Substitutions in a minibinder against an SDR family oxidoreductase

The binder covered a surface of helices and adjoining loops, with both nonpolar and charged side chains, on an SDR family NAD(P)-dependent oxidoreductase from Actinomycetota. It was a 73-residue minibinder that laid two helices across this site. All structures and binding effects described here were computed, not measured.

Target sequence: MTFVLLTGATRGIGQAAAIQLARSGAELAVVGRDHERVKRVADEAEAAGGGAQVHQHVADLSLMADVRALAADALDRYERIDVLANNAGALFNTRRETAEGLERTFALNHLAPFLLTNLLRERLVGGRVVTTASDAHAGGRLDLEDLQSKRSYAAMRVYATTKLCNILFTRELARRAPELRANCFHPGVVRTGFAKEEGGIWRLLTTLGAPFFRSPARGARSLVWLALSEEAGALSGEYVEDENVRSPSAQARDSSLAATLWARSAKLAGLPAEAAA

Starting binder sequence: GLEEIKKRIIIAFIIFFILVRILEIINEQIRKNAGDKKERKKLEDLREKLQEFIRANLDYLERLEDEYQRRRR

Computed backbone of the complex, before any changes:
Amino acid sequence: MTFVLLTGATRGIGQAAAIQLARSGAELAVVGRDHERVKRVADEAEAAGGGAQVHQHVADLSLMADVRALAADALDRYERIDVLANNAGALFNTRRETAEGLERTFALNHLAPFLLTNLLRERLVGGRVVTTASDAHAGGRLDLEDLQSKRSYAAMRVYATTKLCNILFTRELARRAPELRANCFHPGVVRTGFAKEEGGIWRLLTTLGAPFFRSPARGARSLVWLALSEEAGALSGEYVEDENVRSPSAQARDSSLAATLWARSAKLAGLPAEAAA
Amino acid sequence: GLEEIKKRIIIAFIIFFILVRILEIINEQIRKNAGDKKERKKLEDLREKLQEFIRANLDYLERLEDEYQRRRR
Repeated sequence: MTFVLLTGATRGIGQAAAIQLARSGAELAVVGRDHERVKRVADEAEAAGGGAQVHQHVADLSLMADVRALAADALDRYERIDVLANNAGALFNTRRETAEGLERTFALNHLAPFLLTNLLRERLVGGRVVTTASDAHAGGRLDLEDLQSKRSYAAMRVYATTKLCNILFTRELARRAPELRANCFHPGVVRTGFAKEEGGIWRLLTTLGAPFFRSPARGARSLVWLALSEEAGALSGEYVEDENVRSPSAQARDSSLAATLWARSAKLAGLPAEAAA
Repeated sequence: GLEEIKKRIIIAFIIFFILVRILEIINEQIRKNAGDKKERKKLEDLREKLQEFIRANLDYLERLEDEYQRRRR
């Protein structure tokens, strides 16, 4: 029985993935920021999996303190983690810093999976790390001198840039950690609730783009395939769409950029000096 | 004015998603043409150009969003 720790599990792709993973016989731990939503998804996944318990964690992954608390709890509760699925992410219309002084999109979409994966690494030996990226990454522009968008903030650019970071992270993790398999995927343009919460232009997008959007269930397929399939177990450092390896953008393939981002991320996340090098 | 900038922002967002959908289609065509090296290479070159155009479209969108915020205040 494969044990999967899934972040961003309470809506959209993550909710669909939780249900599909449970239906496939996986043992689950689900993470979300809202206790009642976490309980609801856990109940749904338990029902889909024939009543097997789904473990629940409540954490705001935009806060590195919460990432550390989640990792500590996971290390205490789970002797191994077969799959870490880094799916939490959001697009924020406005720039805001978290209580820790980190820009919230960068913190949630990139630093959280970076830190959580590194803190759980010894439980992931022989396992898999699956990270939700996006073809939107092609529009990213990584500025190593302003990772947190202090000089200017454009919501879609910032989001696209963090999806580029997800691919760079995946490739660098695969290089640094041969003891595990690290892959990422594009879920398609999926109908999710996060655009409604932001309002404004994002509400207009949901209305006008509806014929082009995938269902959350369809969007979750590559996550489940990367987590559970034997074929995906042979992959590492890859970017996947519809269960097939794809070539990401030129920036995403830049190994020097990936290494530099890793070092800067380690410093920002407070990891030991050898991780920052 | 402000209404014109908002219209351009909406158009740029629509274009962005159309380009992402086209990128998905190109990736499917590359898969379907795996045995035709000439056609696959043409499609891969097109994919690279499309990825560059997606980036340029977001450069444009960023400028529009900056201008919109400046005028709204």

Each variant was made from, and compared with, the best design so far, called the parent sequence.

1. R55L, in the binder's second helix, was predicted to be neutral. The arginine had hydrogen-bonded to the backbone of target A138 and rested against G139 and R141, close to the positive charge of the latter. Leucine kept that packing but had neither the hydrogen bond nor the charge, while binder R21 gained a hydrogen bond to the backbone of target F212. These changes may have balanced out. The parent sequence kept R55.

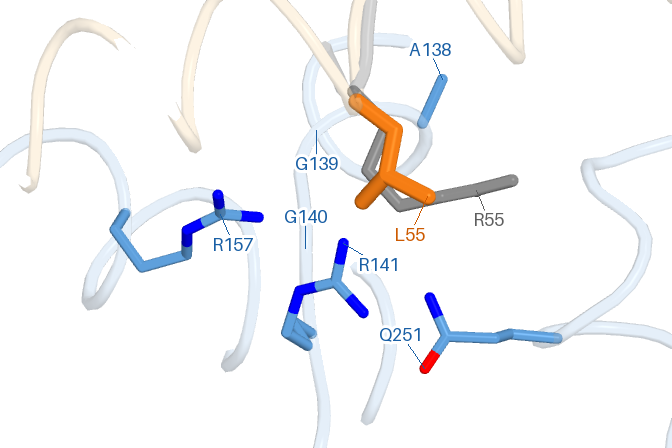
R55L, with the old side chain in gray, the new one in orange and target residues, including A138, G139 and R141, in blue. Only one of the repeated predictions is pictured each time, with dashes for its possible hydrogen bonds; only those that persist from model to model count as bonds in the text.

2. D59T, one turn further along, gave a predicted loss. The aspartate had formed salt bridges with two target arginines, R141 and R157, which an uncharged threonine cannot do. The variant could not be placed on the target with confidence, so its contacts were unknown, but removal of that charge pairing was a likely cause. D59 stayed.

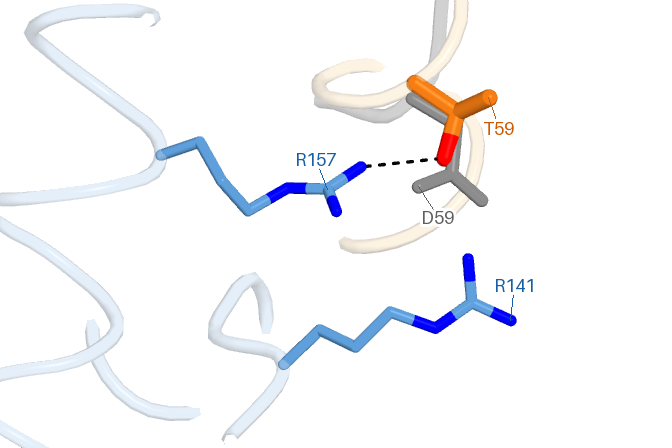
D59T beside target R141 and R157.

3. R47Q, early in the second helix, left predicted binding about the same. Arginine had lain against target S247, whereas glutamine only grazed R246 and S247. Binder E24 also lost its packing on target E241, and binder E62 its hydrogen bond to target S152. These contacts appeared to contribute little, and the substitution was not carried forward.

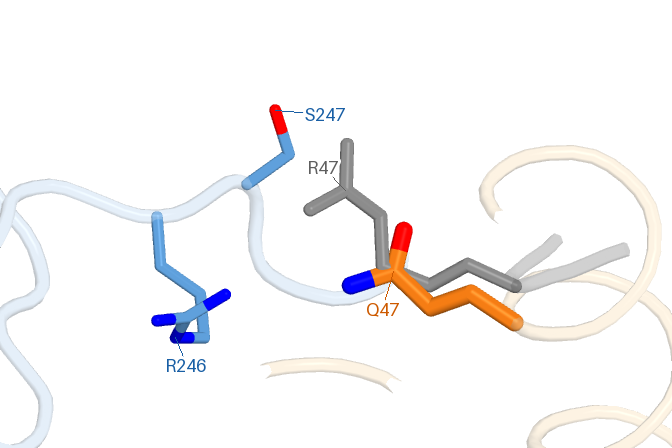
R47Q with target R246 and S247.

4. With E65W, late in the second helix, the variant was expected to be neither a stronger nor a weaker binder. Glutamate had only brushed target A154 and A155, and tryptophan settled against A154. Binder I18 gained contact with target F212, and the hydrogen bond to target S152 passed from binder E62 to D66. An alanine may offer too little surface to reward so large a ring. The parent sequence was unchanged.

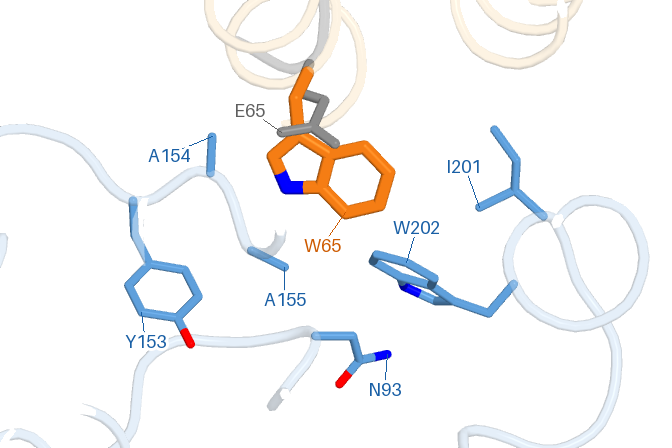
E65W with target residues including Y153, A154 and A155.

5. F17I in the first helix and R47K in the second together produced a large predicted gain. Phenylalanine had touched target M156, V189 and L205, while the smaller isoleucine touched only V189. Lysine hydrogen-bonded to both the backbone and the side chain of target S247, where arginine had simply packed. Binder E28 also gained a salt bridge with target R246, and binder E62 lost its bond to target S152. The new polar contacts or an easier fit of the first helix could have been responsible, but neither substitution was tested alone. Both entered the parent sequence.

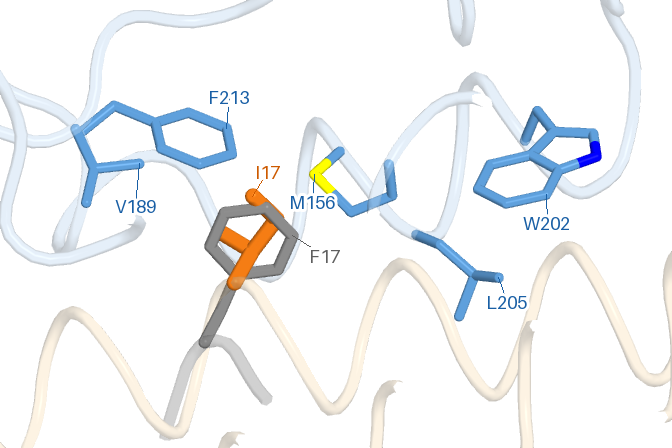
F17I among target residues including M156, V189 and L205.

6. E24D, in the first helix, was predicted to destabilize the complex severely. Both acids hydrogen-bonded to target H186 and sat near the negative charges of D135 and E241, but aspartate, one methylene shorter, no longer packed against H186 and E241. Three other links disappeared: binder N27 to target E241, binder E28 to target R246, and binder K47 to the side chain of target S247. Glutamate's reach probably let this polar network form as a whole, and E24 was retained.

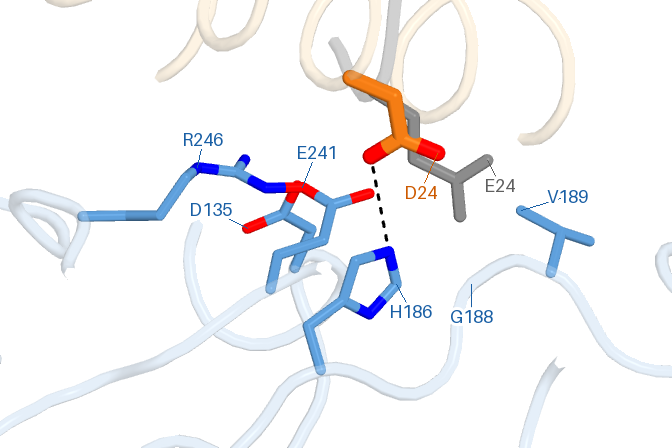
E24D with target residues including D135, H186, E241 and R246.

7. R21H, also in the first helix, was expected to make a weaker binder. Arginine had lain against target F212 and hydrogen-bonded to its backbone, despite the like charge of R214 nearby. Histidine made no lasting contact with the target, presumably because it was too short. Binder E62 regained its bond to target S152, which apparently did not compensate. R21 remained.

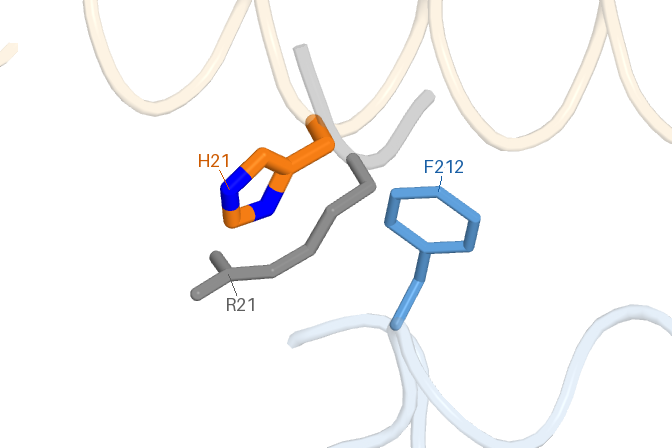
R21H and target F212.

8. N27I, further along the first helix, brought a large predicted loss. Asparagine had donated a hydrogen bond to target E241 and leaned on R246. No reliable arrangement of the complex emerged for the variant. A branched hydrocarbon that cannot hydrogen-bond was plausibly a poor match for these charged neighbours, and the parent sequence kept N27.

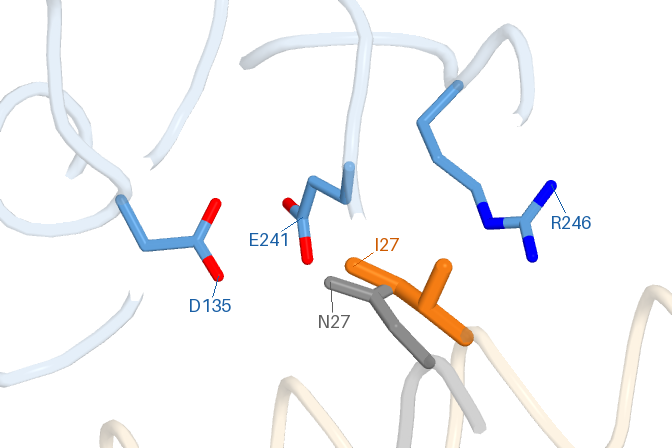
N27I near target D135, E241 and R246.

9. L19K, in the first helix, was predicted to be beneficial. Neither leucine nor lysine made persistent contact with the target, and the only contact gained was the hydrogen bond from binder E62 to target S152. That bond had come and gone without tracking the outcomes, so the contacts did not explain the result. Lysine may simply have suited a position outside the interface better. K19 was carried forward.

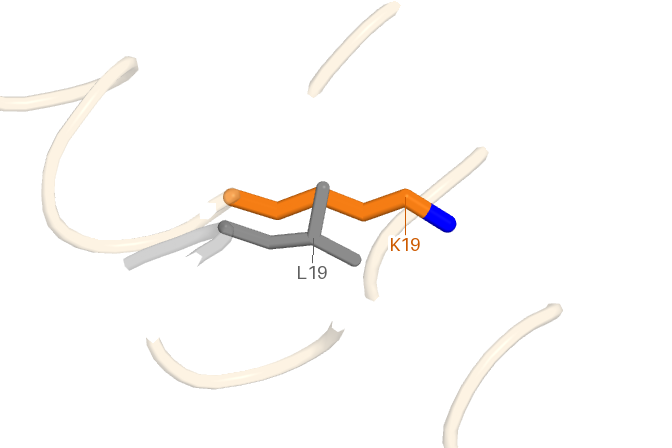
L19K, with no target residue close enough to be drawn.

10. I54Q, in the middle of the second helix, was predicted to be strongly deleterious. Isoleucine had packed against target A138, whose methyl side chain offers no hydrogen-bonding partner to an amide. The variant had no dependable placement, so a mismatch between polar glutamine and this nonpolar spot could only be inferred. The substitution was dropped.

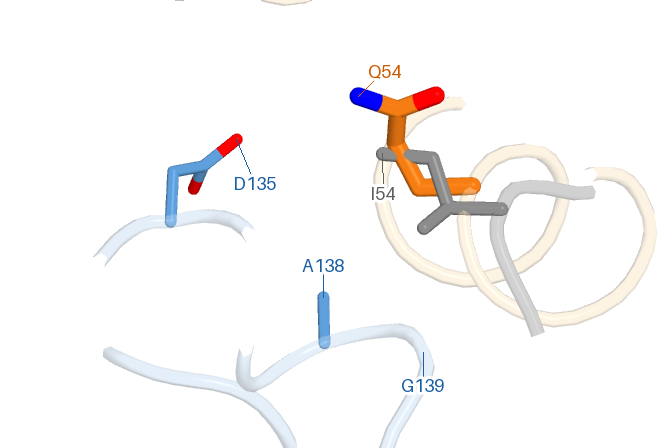
I54Q with target D135, A138 and G139.

11. E24D in the first helix, combined with E65L in the second, was expected to give a much weaker binder. In the parent sequence, E24 had hydrogen-bonded to target H186 and the backbone of V189, while binder E65 had touched target A154 and bonded to the backbone of A155. The variant's position on the target was uncertain. E24D alone had already caused a large predicted loss and may have sufficed here, leaving the effect of E65L unresolved. Neither was kept.

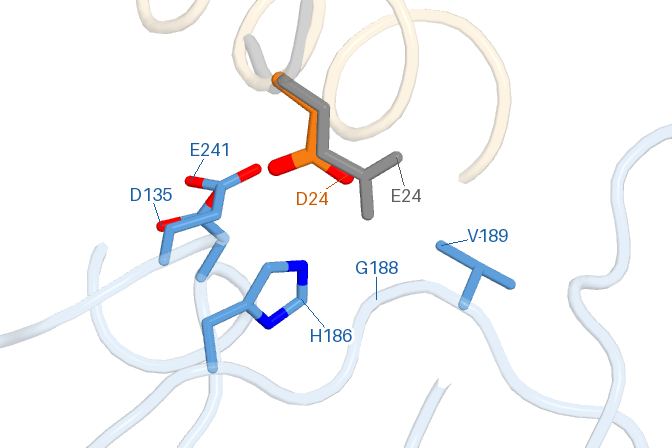
E24D, with the variant laid onto the earlier design's pose, near target residues including H186, V189 and E241.

12. I54T and D66H, both in the second helix, were together predicted to destabilize the complex. Threonine still touched target A138. Histidine hydrogen-bonded to target S152 and the backbone of Y153, where aspartate had scarcely reached S152. Binder R31 gained contact with target N244, but binder I10 and L23 lost their packing on target I201 and D135, respectively. A smaller, more polar residue at binder position 54 may have outweighed the new bonds, in line with I54Q, although the two effects were not separated. The parent sequence stood.

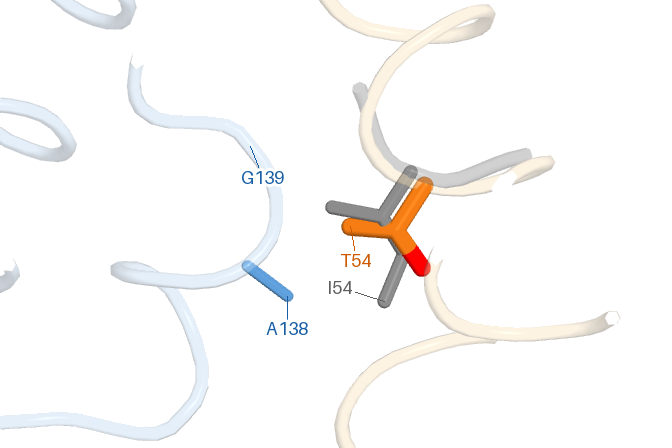
I54T beside target A138 and G139.

13. I54M, at the same second-helix position, yielded a large predicted gain. Methionine packed against target A138 as isoleucine had, and the contact changes lay elsewhere. Binder F16 reached target G139, and binder I17 reached target M156 and F212. Binder L61 lost contact with target M156, and binder E62 and E65 lost their hydrogen bonds to target S152 and A155. A flexible, unbranched side chain that stayed nonpolar, unlike glutamine or threonine, may have let the first helix settle more closely. M54 joined the parent sequence.

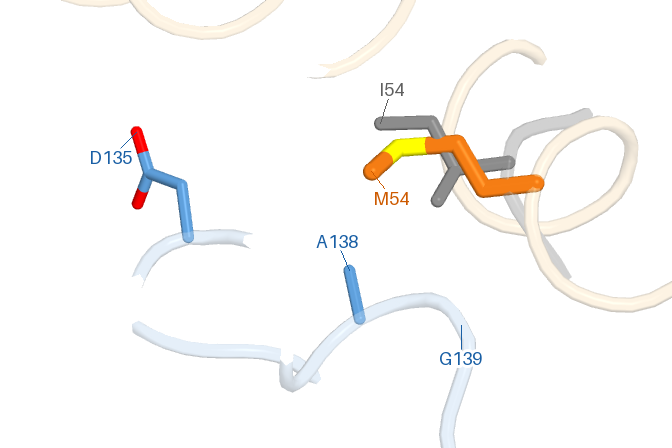
I54M with target D135, A138 and G139.

14. R31W, late in the first helix, produced neither a predicted gain nor a loss. Arginine had rested on target N244, near the like charge of R246. Tryptophan kept the packing, added a hydrogen bond to N244 and removed the charge. The contacts did not explain why these apparent advantages made no difference. R31 was retained.

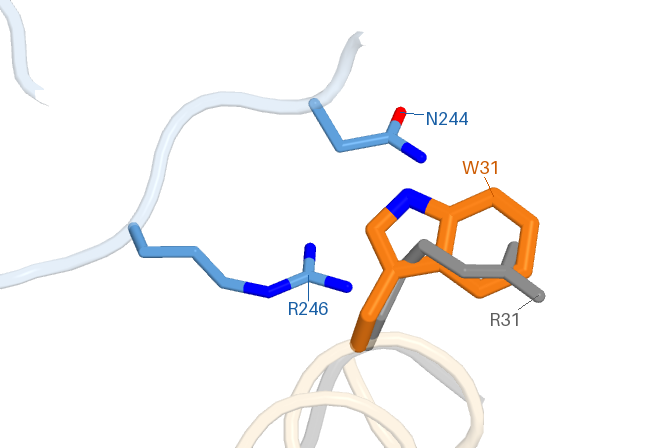
R31W next to target N244 and R246.

15. F16R and E28N, both in the first helix, were predicted to be highly deleterious as a pair. Phenylalanine had covered target A136, G139 and M156, and glutamate had formed a salt bridge with target R246. The variant could not be positioned reliably. Putting a charge into a nonpolar patch, removing the salt bridge, or both could have accounted for the result. Neither substitution was adopted.

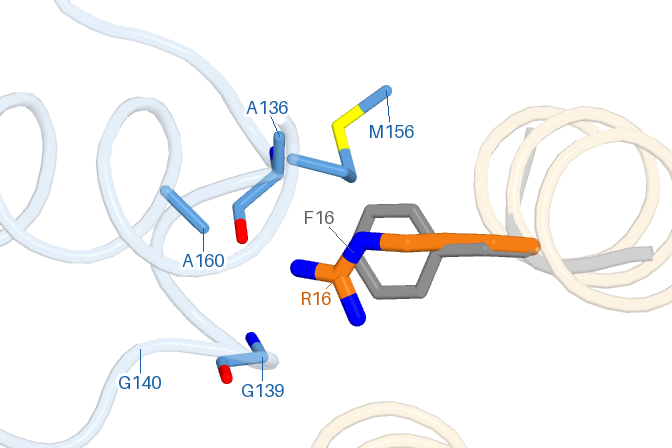
F16R, with the variant laid onto the earlier design's pose, near target residues including A136, G139 and M156.

16. E62W, in the second helix, was expected to make a far weaker binder. Glutamate had packed against target A154 and R157 and formed a salt bridge with R157. The variant was modelled in a different pose, with tryptophan against target L91, M156, K196 and W202. Those contacts therefore belonged to another arrangement and were not additions to the old interface. Exchanging the charge pair for a bulky ring probably disfavored the original pose. E62 was kept.

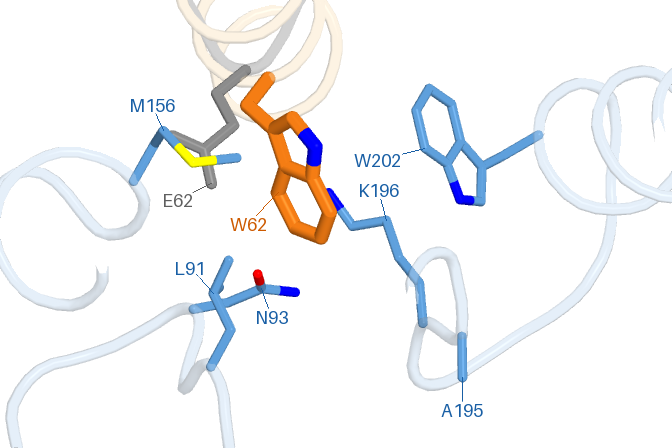
E62W, with the old binder laid onto the new pose, among target residues including L91, M156, K196 and W202.

The best design was variant 13, which carried F17I, L19K, R47K and I54M. Its interface was modelled with confidence, and it was expected to be a much stronger binder than the starting design.

Final binder sequence: GLEEIKKRIIIAFIIFIIKVRILEIINEQIRKNAGDKKERKKLEDLKEKLQEFMRANLDYLERLEDEYQRRRR

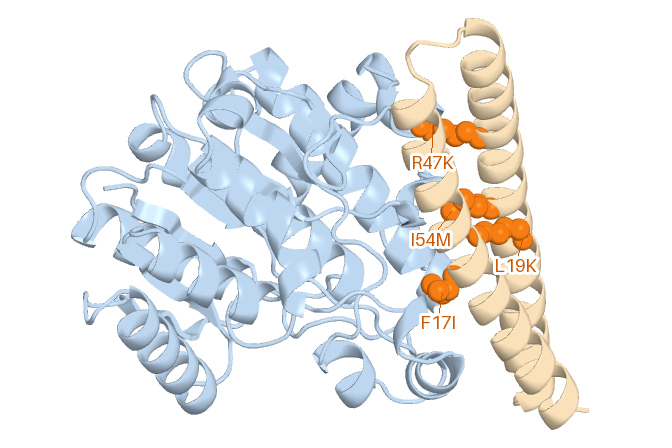
The whole final complex, with the target in pale blue, the binder in pale orange and the side chains that differ from the start as orange spheres.

Against this target, the predictions favored a nonpolar face on the binder's first helix. Binder I10, F13, I14, F16, I17, I18 and V20 covered target A136, M156, V189, I201, L204, L205 and F212. On the second helix, binder L58 lay against target G139, M156 and R157, and position 54, opposite target A138, did best with flexible, nonpolar methionine. Binder I17 and K47 were favored as a pair, and lysine was preferred to leucine at position 19, outside the interface.

Around that core, the predictions favored polar side chains of suitable reach and charge: binder R21 at target F212, binder E24 at target H186, binder N27 at target E241, and the binder acids D59 and E62 at the target's R141 and R157 patch. The salt bridge from binder E28 to target R246 fitted this pattern but was never tested alone. The changes to avoid were shortening binder residues 21 or 24, making 27 hydrophobic or 54 polar, replacing the acids at 59 or 62, and combining F16R with E28N. The single substitutions tried at binder positions 31, 55 and 65 made little predicted difference, even when they added contacts.